Nanobody binding to a bacterial phasin domain-containing protein

A site made of helices and a loop poses two chemical problems. Helices use most of their backbone hydrogen bonds internally and must be recognized through their side chains, whereas a loop can offer its backbone but may need to be held still. This target, a bacterial phasin domain-containing protein, presented both, with a mixture of nonpolar and acidic side chains.

Target sequence: MSGIDIDAIAGAMLAASKASLQQSWPKVKEYMSAEARKIALTFAQIETLKQQNKISETEAHVLFEMQKNASRAVLLAVKGMGMIAVEQAINAALGAVSEIVNGALGFALI

Starting nanobody: QVQLVETGGGLVQPGGSLRLSCTASGFKFGFFIMTWYRQAPGKQRELVAVISGSGGSTNYTDSVRGRFTISRDNTKNMVYLQMNSLKPEDTAVYYCNVKGSNSWGQGTQVTVSS

Co-folded model of the target and the binder:
């Protein structure tokens, strides 16, 4: 059961990433939007599985890290994107929602 | 520390109206889907209405569709249930909650009788 609103979470992550990416934003905008939604969906799925007692904290961390790594790779593939900008954008996105997500899960995922 | 306080219940005649309010605290209200439930004596709690975090999407159980309206004000951390054309079968304790939560407030009693 997930009370997390995927669109609201993705929106907050996207806003924080936009602020971090500044002049890089126009070229990465659609990729970042899609990746923020994928990450938000992963949080909602983890919350649902945890409430059903179908996932451990260790397994939740694995799922989250796998999605984070996949999103990093997608953003690095965008022409003109470097590692520092991508890491800063991802960290900004996750920072914007970490309290909400960790609170909803009852443990520190992020 | 999620806290939910329901108010606005009361006694009304059939066909009347009530507005229920729910004050939420202890969480980032705008990021969560909110619900209204009701429980009549001797019955299981049942879903009445659902509203998205932004307020842009709503849904209702069939028995109240067209008569009840769920809304929210994220600046005040409040959820509302406007209940019109009330019927005796709407008599219940009404609860607001975060979707999927098992933490319940005291609710507010709605009684519809002549």
């Amino acid at each position: 059961m997930s009370g997390i609103d995927i669109d609201a979470i993705a929106g907050a992550m996207l806003a924080a990433s936009k602020a971090s990416l500044q002049q890089s934003w126009p070229k990465v905008k659609e990729y970042m939007s899609a990746e923020a939604r994928k990450i938000a969906l992963t949080f909602a799925q983890i919350e649902t599985l945890k409430q059903q007692n179908k996932i451990s904290e260790t397994e939740a961390h694995v799922l989250f890290e796998m999605q984070k790594n996949a999103s990093r790779a997608v953003l690095l593939a965008v022409k003109g994107m470097g590692m520092i900008a991508v890491e800063q954008a991802i960290n900004a996105a996750l920072g914007a929602v970490s309290e909400i997500v960790n609170g909803a899960l009852g443990f520190a995922l992020i | 520390q999620v806290q939910l306080v329901e108010t606005g219940g009361g006694l009304v005649q059939p066909g009347g109206s009530l507005r229920l309010s729910c004050t939420a605290s202890g969480f980032k209200f705008g990021f969560f889907i909110m619900t209204w439930y009701r429980q009549a004596p001797g019955k299981q709690r049942e879903l009445v209405a659902v509203i998205s975090g932004s307020g842009g999407s709503t849904n209702y159980t069939d028995s109240v569709r067209g008569r009840f309206t769920i809304s929210r004000d994220n600046t005040k951390n409040m959820v509302y249930l406007q209940m019109n054309s009330l019927k005796p079968e709407d008599t219940a304790v009404y609860y607001c909650n975060v979707k999927g939560s098992n933490s319940w407030g005291q609710g507010t009693q709605v009684t519809v009788s002549s």

Numbering runs sequentially along each chain, without an antibody numbering scheme. Each trial altered the best design so far, called the incumbent, and was compared with it. However plausible they seem, all the structures and binding effects were computed, and none was measured.

Trial 1. The replacement K99R changed a CDR3 lysine that only grazed target Ser2 and Gly3. Following K99R, the binder was predicted to bind much more strongly, and this design became the incumbent. Arg99 packed against target Met1, hydrogen-bonded to the backbone of Ser2 and formed a backbone-to-backbone hydrogen bond with Gly3. Arginine keeps the positive charge but adds reach and hydrogen-bond donors, which probably helped secure the target's N-terminal loop.

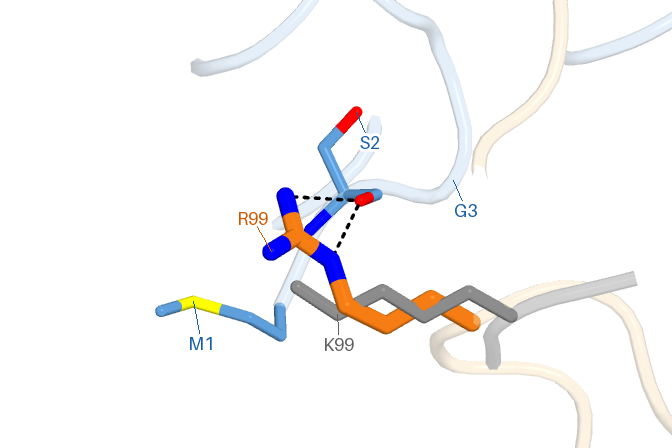
K99R beside target Met1, Ser2 and Gly3, with the old side chain gray, the new one orange and target residues blue. Throughout, dashed lines are the polar contacts of just the one model drawn; the text counts only contacts that most of the models share.

Trial 2. F32Y, S52R and R99P came together. In CDR1, Phe32 had packed against target Gly3, Ile4, Ile100 and Ala104; in CDR2, Ser52 had brushed target Asp5; and Arg99 had held the N-terminal loop. On this prediction, the combination would make binding far weaker, so it was dropped. No reliable complex emerged. Proline lacks both arginine's side-chain donors and a backbone NH, making it a suspect, although the three effects could not be separated.

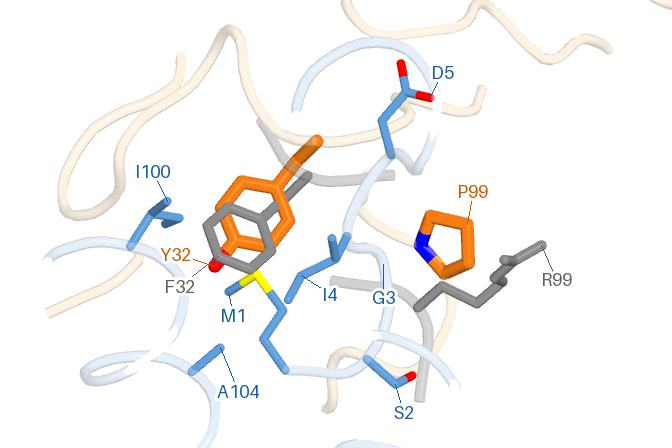
F32Y and R99P with target Met1 to Asp5, Ile100 and Ala104.

Trial 3. Consider F31Y, in CDR1. Phe31 had lain against target Ala8, Ile9, Ala12 and Ile100, with its backbone hydrogen-bonded to that of Asp5. The replacement left predicted binding about the same, and the incumbent stayed. Tyr31 reproduced all these contacts, suggesting that the ring did the packing and the hydroxyl added little.

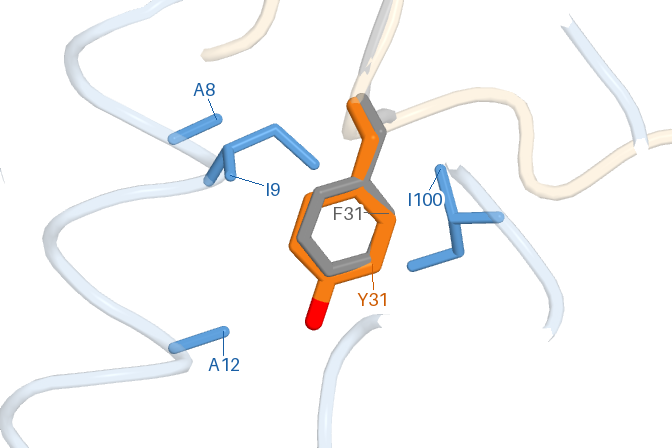
F31Y with target Ala8, Ile9, Ala12 and Ile100.

Trial 4. S101N altered a CDR3 serine that had no steady contact with the target. Against the incumbent, it likely tied on predicted binding and was not kept. Asn101 found no lasting partner either, as might be expected of a small polar exchange off the interface.

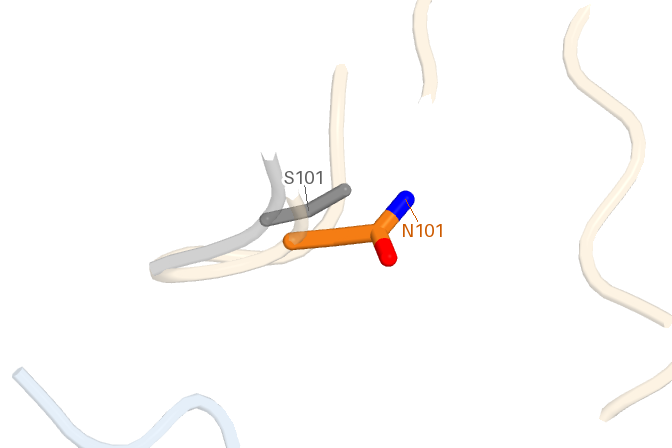
S101N, with no target residue near enough to draw.

Trial 5. K28Y was combined with F31Y and S101N. Lys28, in CDR1, had packed on target Ile100, Phe31 had covered the nonpolar helical patch, and Ser101 had lacked a partner. Following these replacements, modelled binding was stronger, and all three were carried forward. Tyr28 hydrogen-bonded to target Glu99 and packed on both Glu99 and Ile100, while the contacts at the other two positions were unchanged. Since those two replacements had each been neutral alone, Tyr28 was the likeliest source of the gain, though it was not added by itself.

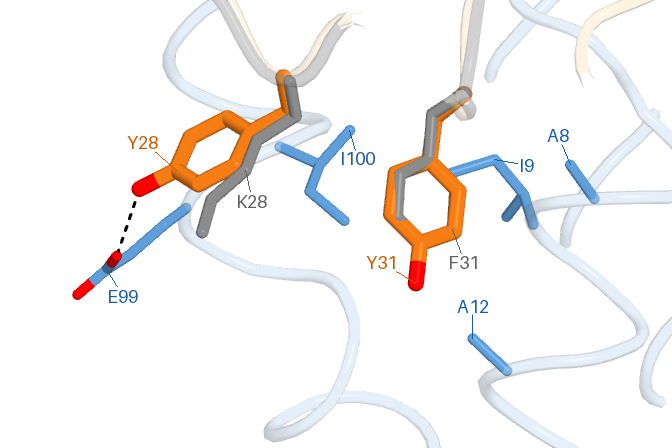
K28Y and F31Y with target Ala8, Ile9, Ala12, Glu99 and Ile100.

Trial 6. G30Y put a large side chain on a CDR1 glycine that had only skimmed target Ala8. The prediction was for stronger binding, and the variant became the incumbent. Tyr30 packed on Ala8, probably covering a methyl group that glycine, with no side chain, had left exposed.

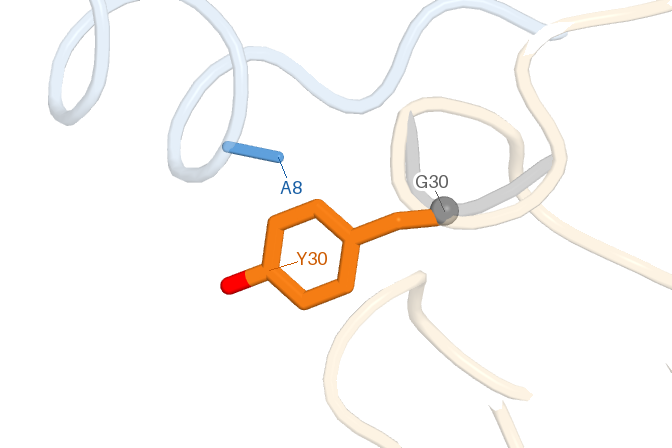
G30Y beside target Ala8.

Trial 7. Take Y28V, at the tyrosine that had hydrogen-bonded to target Glu99 and packed on Glu99 and Ile100. It hurt predicted binding, so Tyr28 remained. Valine still touched Ile100 but lost both interactions with Glu99. Nonpolar contact alone was apparently worth less than a ring that also carried a donor to the glutamate.

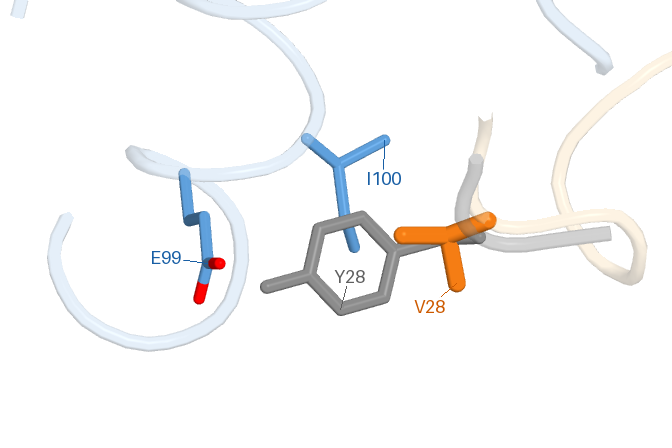
Y28V with target Glu99 and Ile100.

Trial 8. R99N replaced the arginine that had engaged target Met1, Ser2 and Gly3. Against the incumbent, it lost heavily on computed binding and was discarded. The binder could no longer be placed with confidence. Asparagine can donate hydrogen bonds, but it is short and neutral, so reach, charge or both may have been missing.

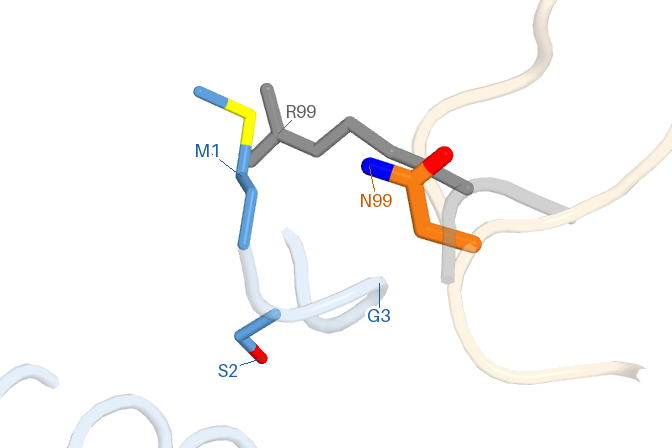
R99N with target Met1, Ser2 and Gly3.

Trial 9. Y28K, Y31E and F32L exchanged three CDR1 aromatics. Tyr28 had contacted target Glu99 and Ile100, Tyr31 the patch around Ile9, and Phe32 the surface from Gly3 and Ile4 to Ile100 and Ala104. Following these replacements, binding was expected to be far weaker, and none was kept. The binding geometry became uncertain. A glutamate facing a nonpolar patch near target Asp5 was a plausible liability, but no single replacement could be blamed.

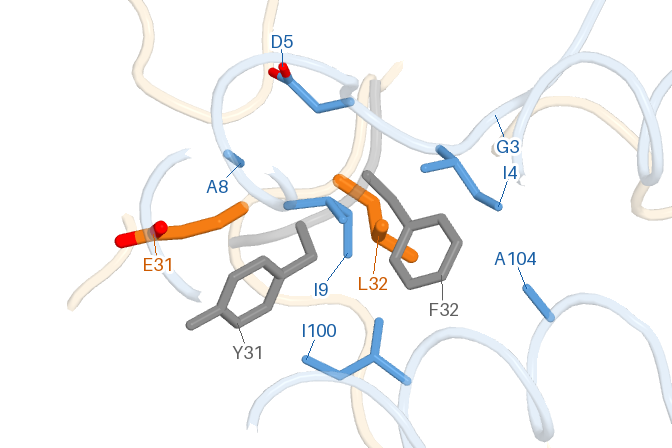
Y31E and F32L overlaid on the earlier pose, with target Gly3 to Asp5, Ala8, Ile9, Ile100 and Ala104.

Trial 10. Y31H changed only the ring that had rested on target Ala8, Ile9, Ala12 and Ile100. On this prediction, histidine would make binding much weaker, and Tyr31 stayed. No trustworthy arrangement was found. Phenylalanine and tyrosine had been interchangeable here, so histidine's smaller, more polar ring probably matched this greasy surface poorly.

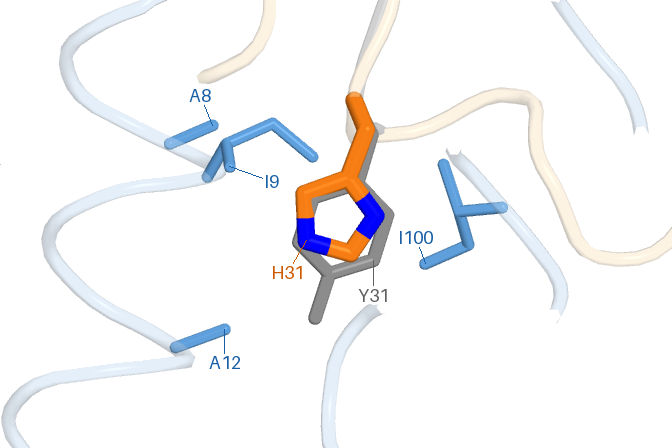
Y31H with target Ala8, Ile9, Ala12 and Ile100.

Trial 11. Consider G53I, at a CDR2 glycine whose backbone had hydrogen-bonded to target Asp5. It hurt predicted binding severely and was rejected. The model gave no dependable complex to inspect. A bulky, branched side chain may have crowded the target or disfavored a backbone conformation that glycine adopts easily.

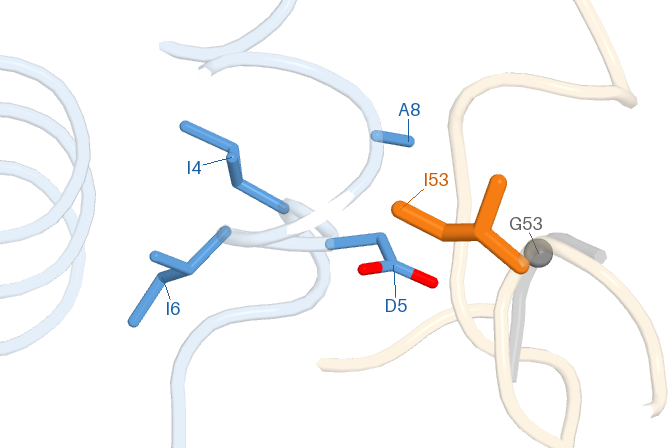
G53I overlaid on the earlier pose, with target Ile4, Asp5, Ile6 and Ala8.

Trial 12. R99S put serine where arginine had packed on target Met1 and bonded to Ser2 and Gly3. Against the incumbent, it was predicted to lose by a wide margin, and Arg99 was retained. The placement of the binder was unresolved. A short, uncharged hydroxyl side chain presumably could not span the loop as arginine had.

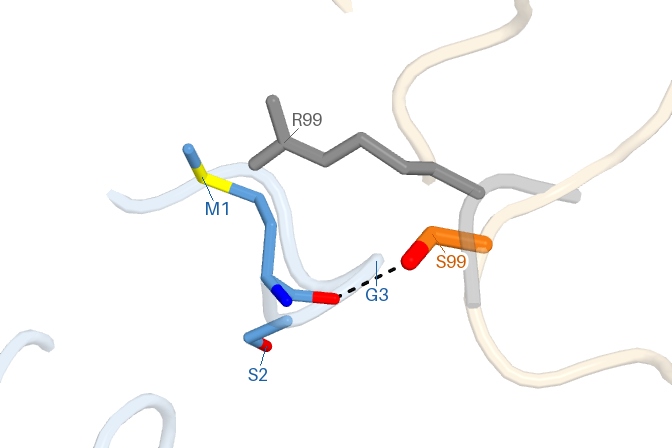
R99S with target Met1, Ser2 and Gly3.

Trial 13. R99T placed a branched side chain at the same arginine, facing target Met1 to Gly3. Following R99T, modelled binding was far weaker, and the incumbent stood. Again no credible complex formed. Only lysine and arginine had supported one, which suggested a need for length, positive charge or both.

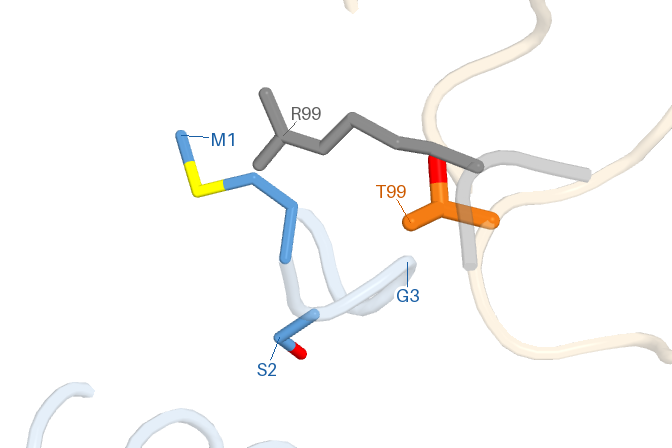
R99T overlaid on the earlier pose, with target Met1, Ser2 and Gly3.

Trial 14. Y30H altered the tyrosine that had packed on target Ala8. The prediction was for weaker binding, so Tyr30 was kept. His30 made only glancing contact with Ala8, much as glycine had. The larger, less polar tyrosine ring seemed better able to cover the alanine.

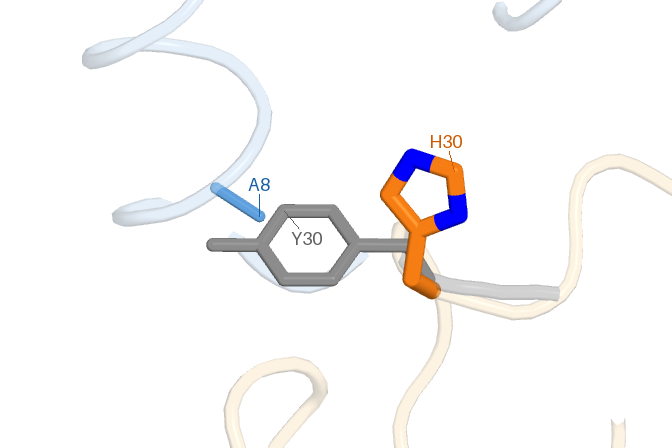
Y30H beside target Ala8.

Trial 15. Take I33L, an exchange of isomers in CDR1. Ile33 had packed on target Asp5 and shared a backbone hydrogen bond with Gly3. The replacement greatly hurt computed binding and was dropped. Leu33 kept both contacts, but binder Arg99 lost its hydrogen bond to the backbone of target Ser2. Moving the branch point may have disturbed the neighboring geometry, showing how a conservative change can act beyond its own contacts.

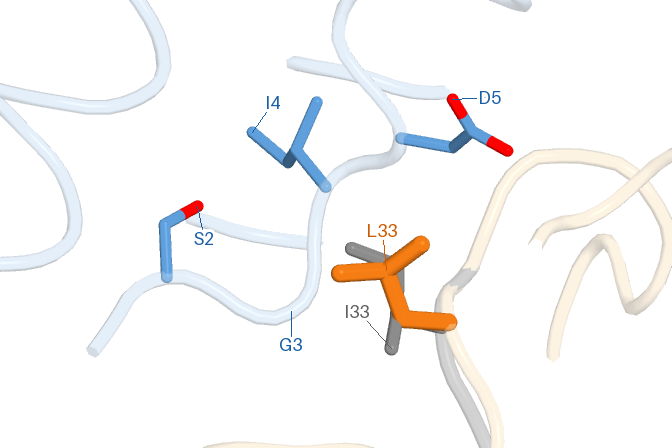
I33L with target Ser2, Gly3, Ile4 and Asp5.

Trial 16. Y31N put a small amide in place of the ring on target Ala8, Ile9, Ala12 and Ile100. Against the incumbent, it fell far behind on predicted binding and was set aside. No well-defined complex resulted. Like histidine, asparagine probably supplied too little nonpolar surface.

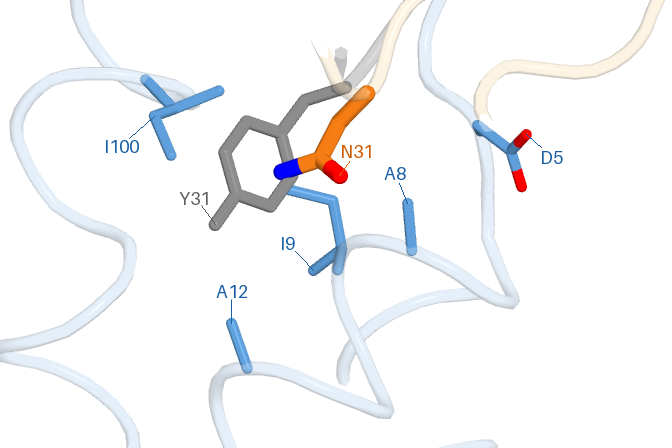
Y31N overlaid on the earlier pose, with target Asp5, Ala8, Ile9, Ala12 and Ile100.

Trial 17. I33T kept the beta branch of the isoleuc­ine that had contacted target Gly3 and Asp5, but made the side chain smaller and polar. Following I33T, binding was predicted to be much weaker, and Ile33 remained. Thr33 preserved the backbone bond to Gly3 but no longer packed on Asp5. Taken with leucine, this suggested that both isoleucine's shape and its nonpolar bulk mattered.

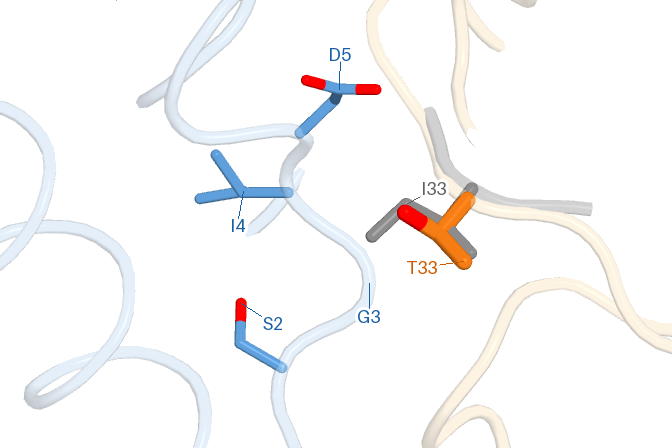
I33T with target Ser2, Gly3, Ile4 and Asp5.

Trial 18. F32I, I33E and S52Y came together. Phe32 had bridged target Gly3 and Ile4 to Ile100 and Ala104, Ile33 had contacted Gly3 and Asp5, and Ser52 had grazed Asp5. On this prediction, binding would be far weaker, so the incumbent stayed. The complex could not be modelled reliably. Repulsion between binder Glu33 and target Asp5 was possible, but the individual effects were unknown.

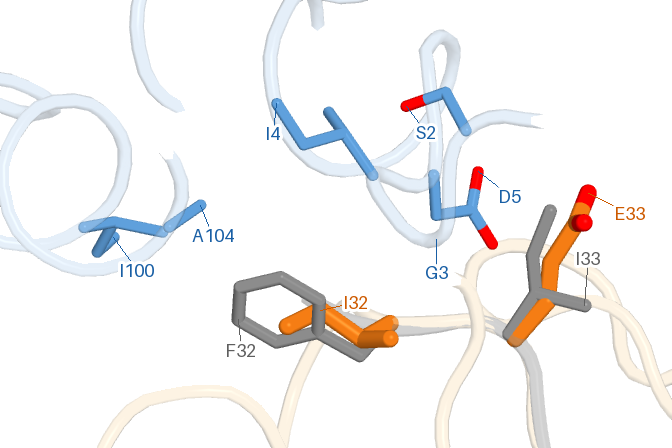
F32I and I33E overlaid on the earlier pose, with target Ser2 to Asp5, Ile100 and Ala104.

The best design overall came from trial 6 and carried K28Y, G30Y, F31Y, K99R and S101N. It was predicted to bind far better than the starting nanobody, with a confidently modelled interface.

Final sequence: QVQLVETGGGLVQPGGSLRLSCTASGFYFYYFIMTWYRQAPGKQRELVAVISGSGGSTNYTDSVRGRFTISRDNTKNMVYLQMNSLKPEDTAVYYCNVRGNNSWGQGTQVTVSS

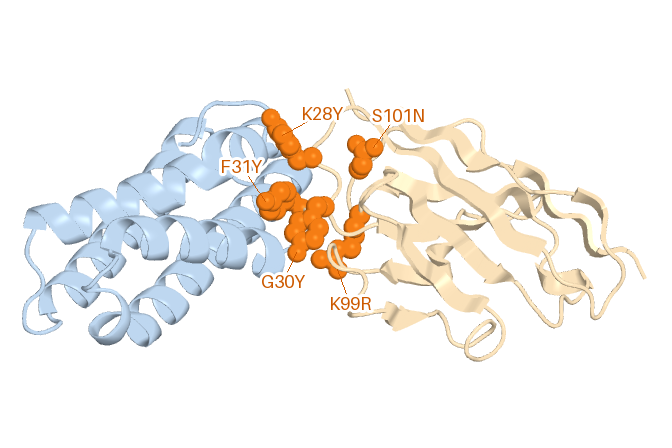
The whole final complex, with the target pale blue, the binder pale orange and side chains that differ from the start as orange spheres.

For the target's N-terminal loop, the predictions favored binder Arg99 against Met1 to Gly3, Ile33 against Gly3 and Asp5, and Gly53 offering its backbone to Asp5. For the helices, they favored CDR1 aromatics: Tyr28 reaching target Glu99 and Ile100, Tyr30 covering Ala8, and tyrosine or phenylalanine at 31 on Ala8, Ile9, Ala12 and Ile100. Binder Phe32 linked the two regions, although it was never replaced alone, and position 101 appeared to matter little.

The predictions argued against short, neutral side chains at binder position 99, smaller or more polar substitutes for the rings at 28, 30 and 31, bulk at 53, and even close relatives of isoleucine at 33.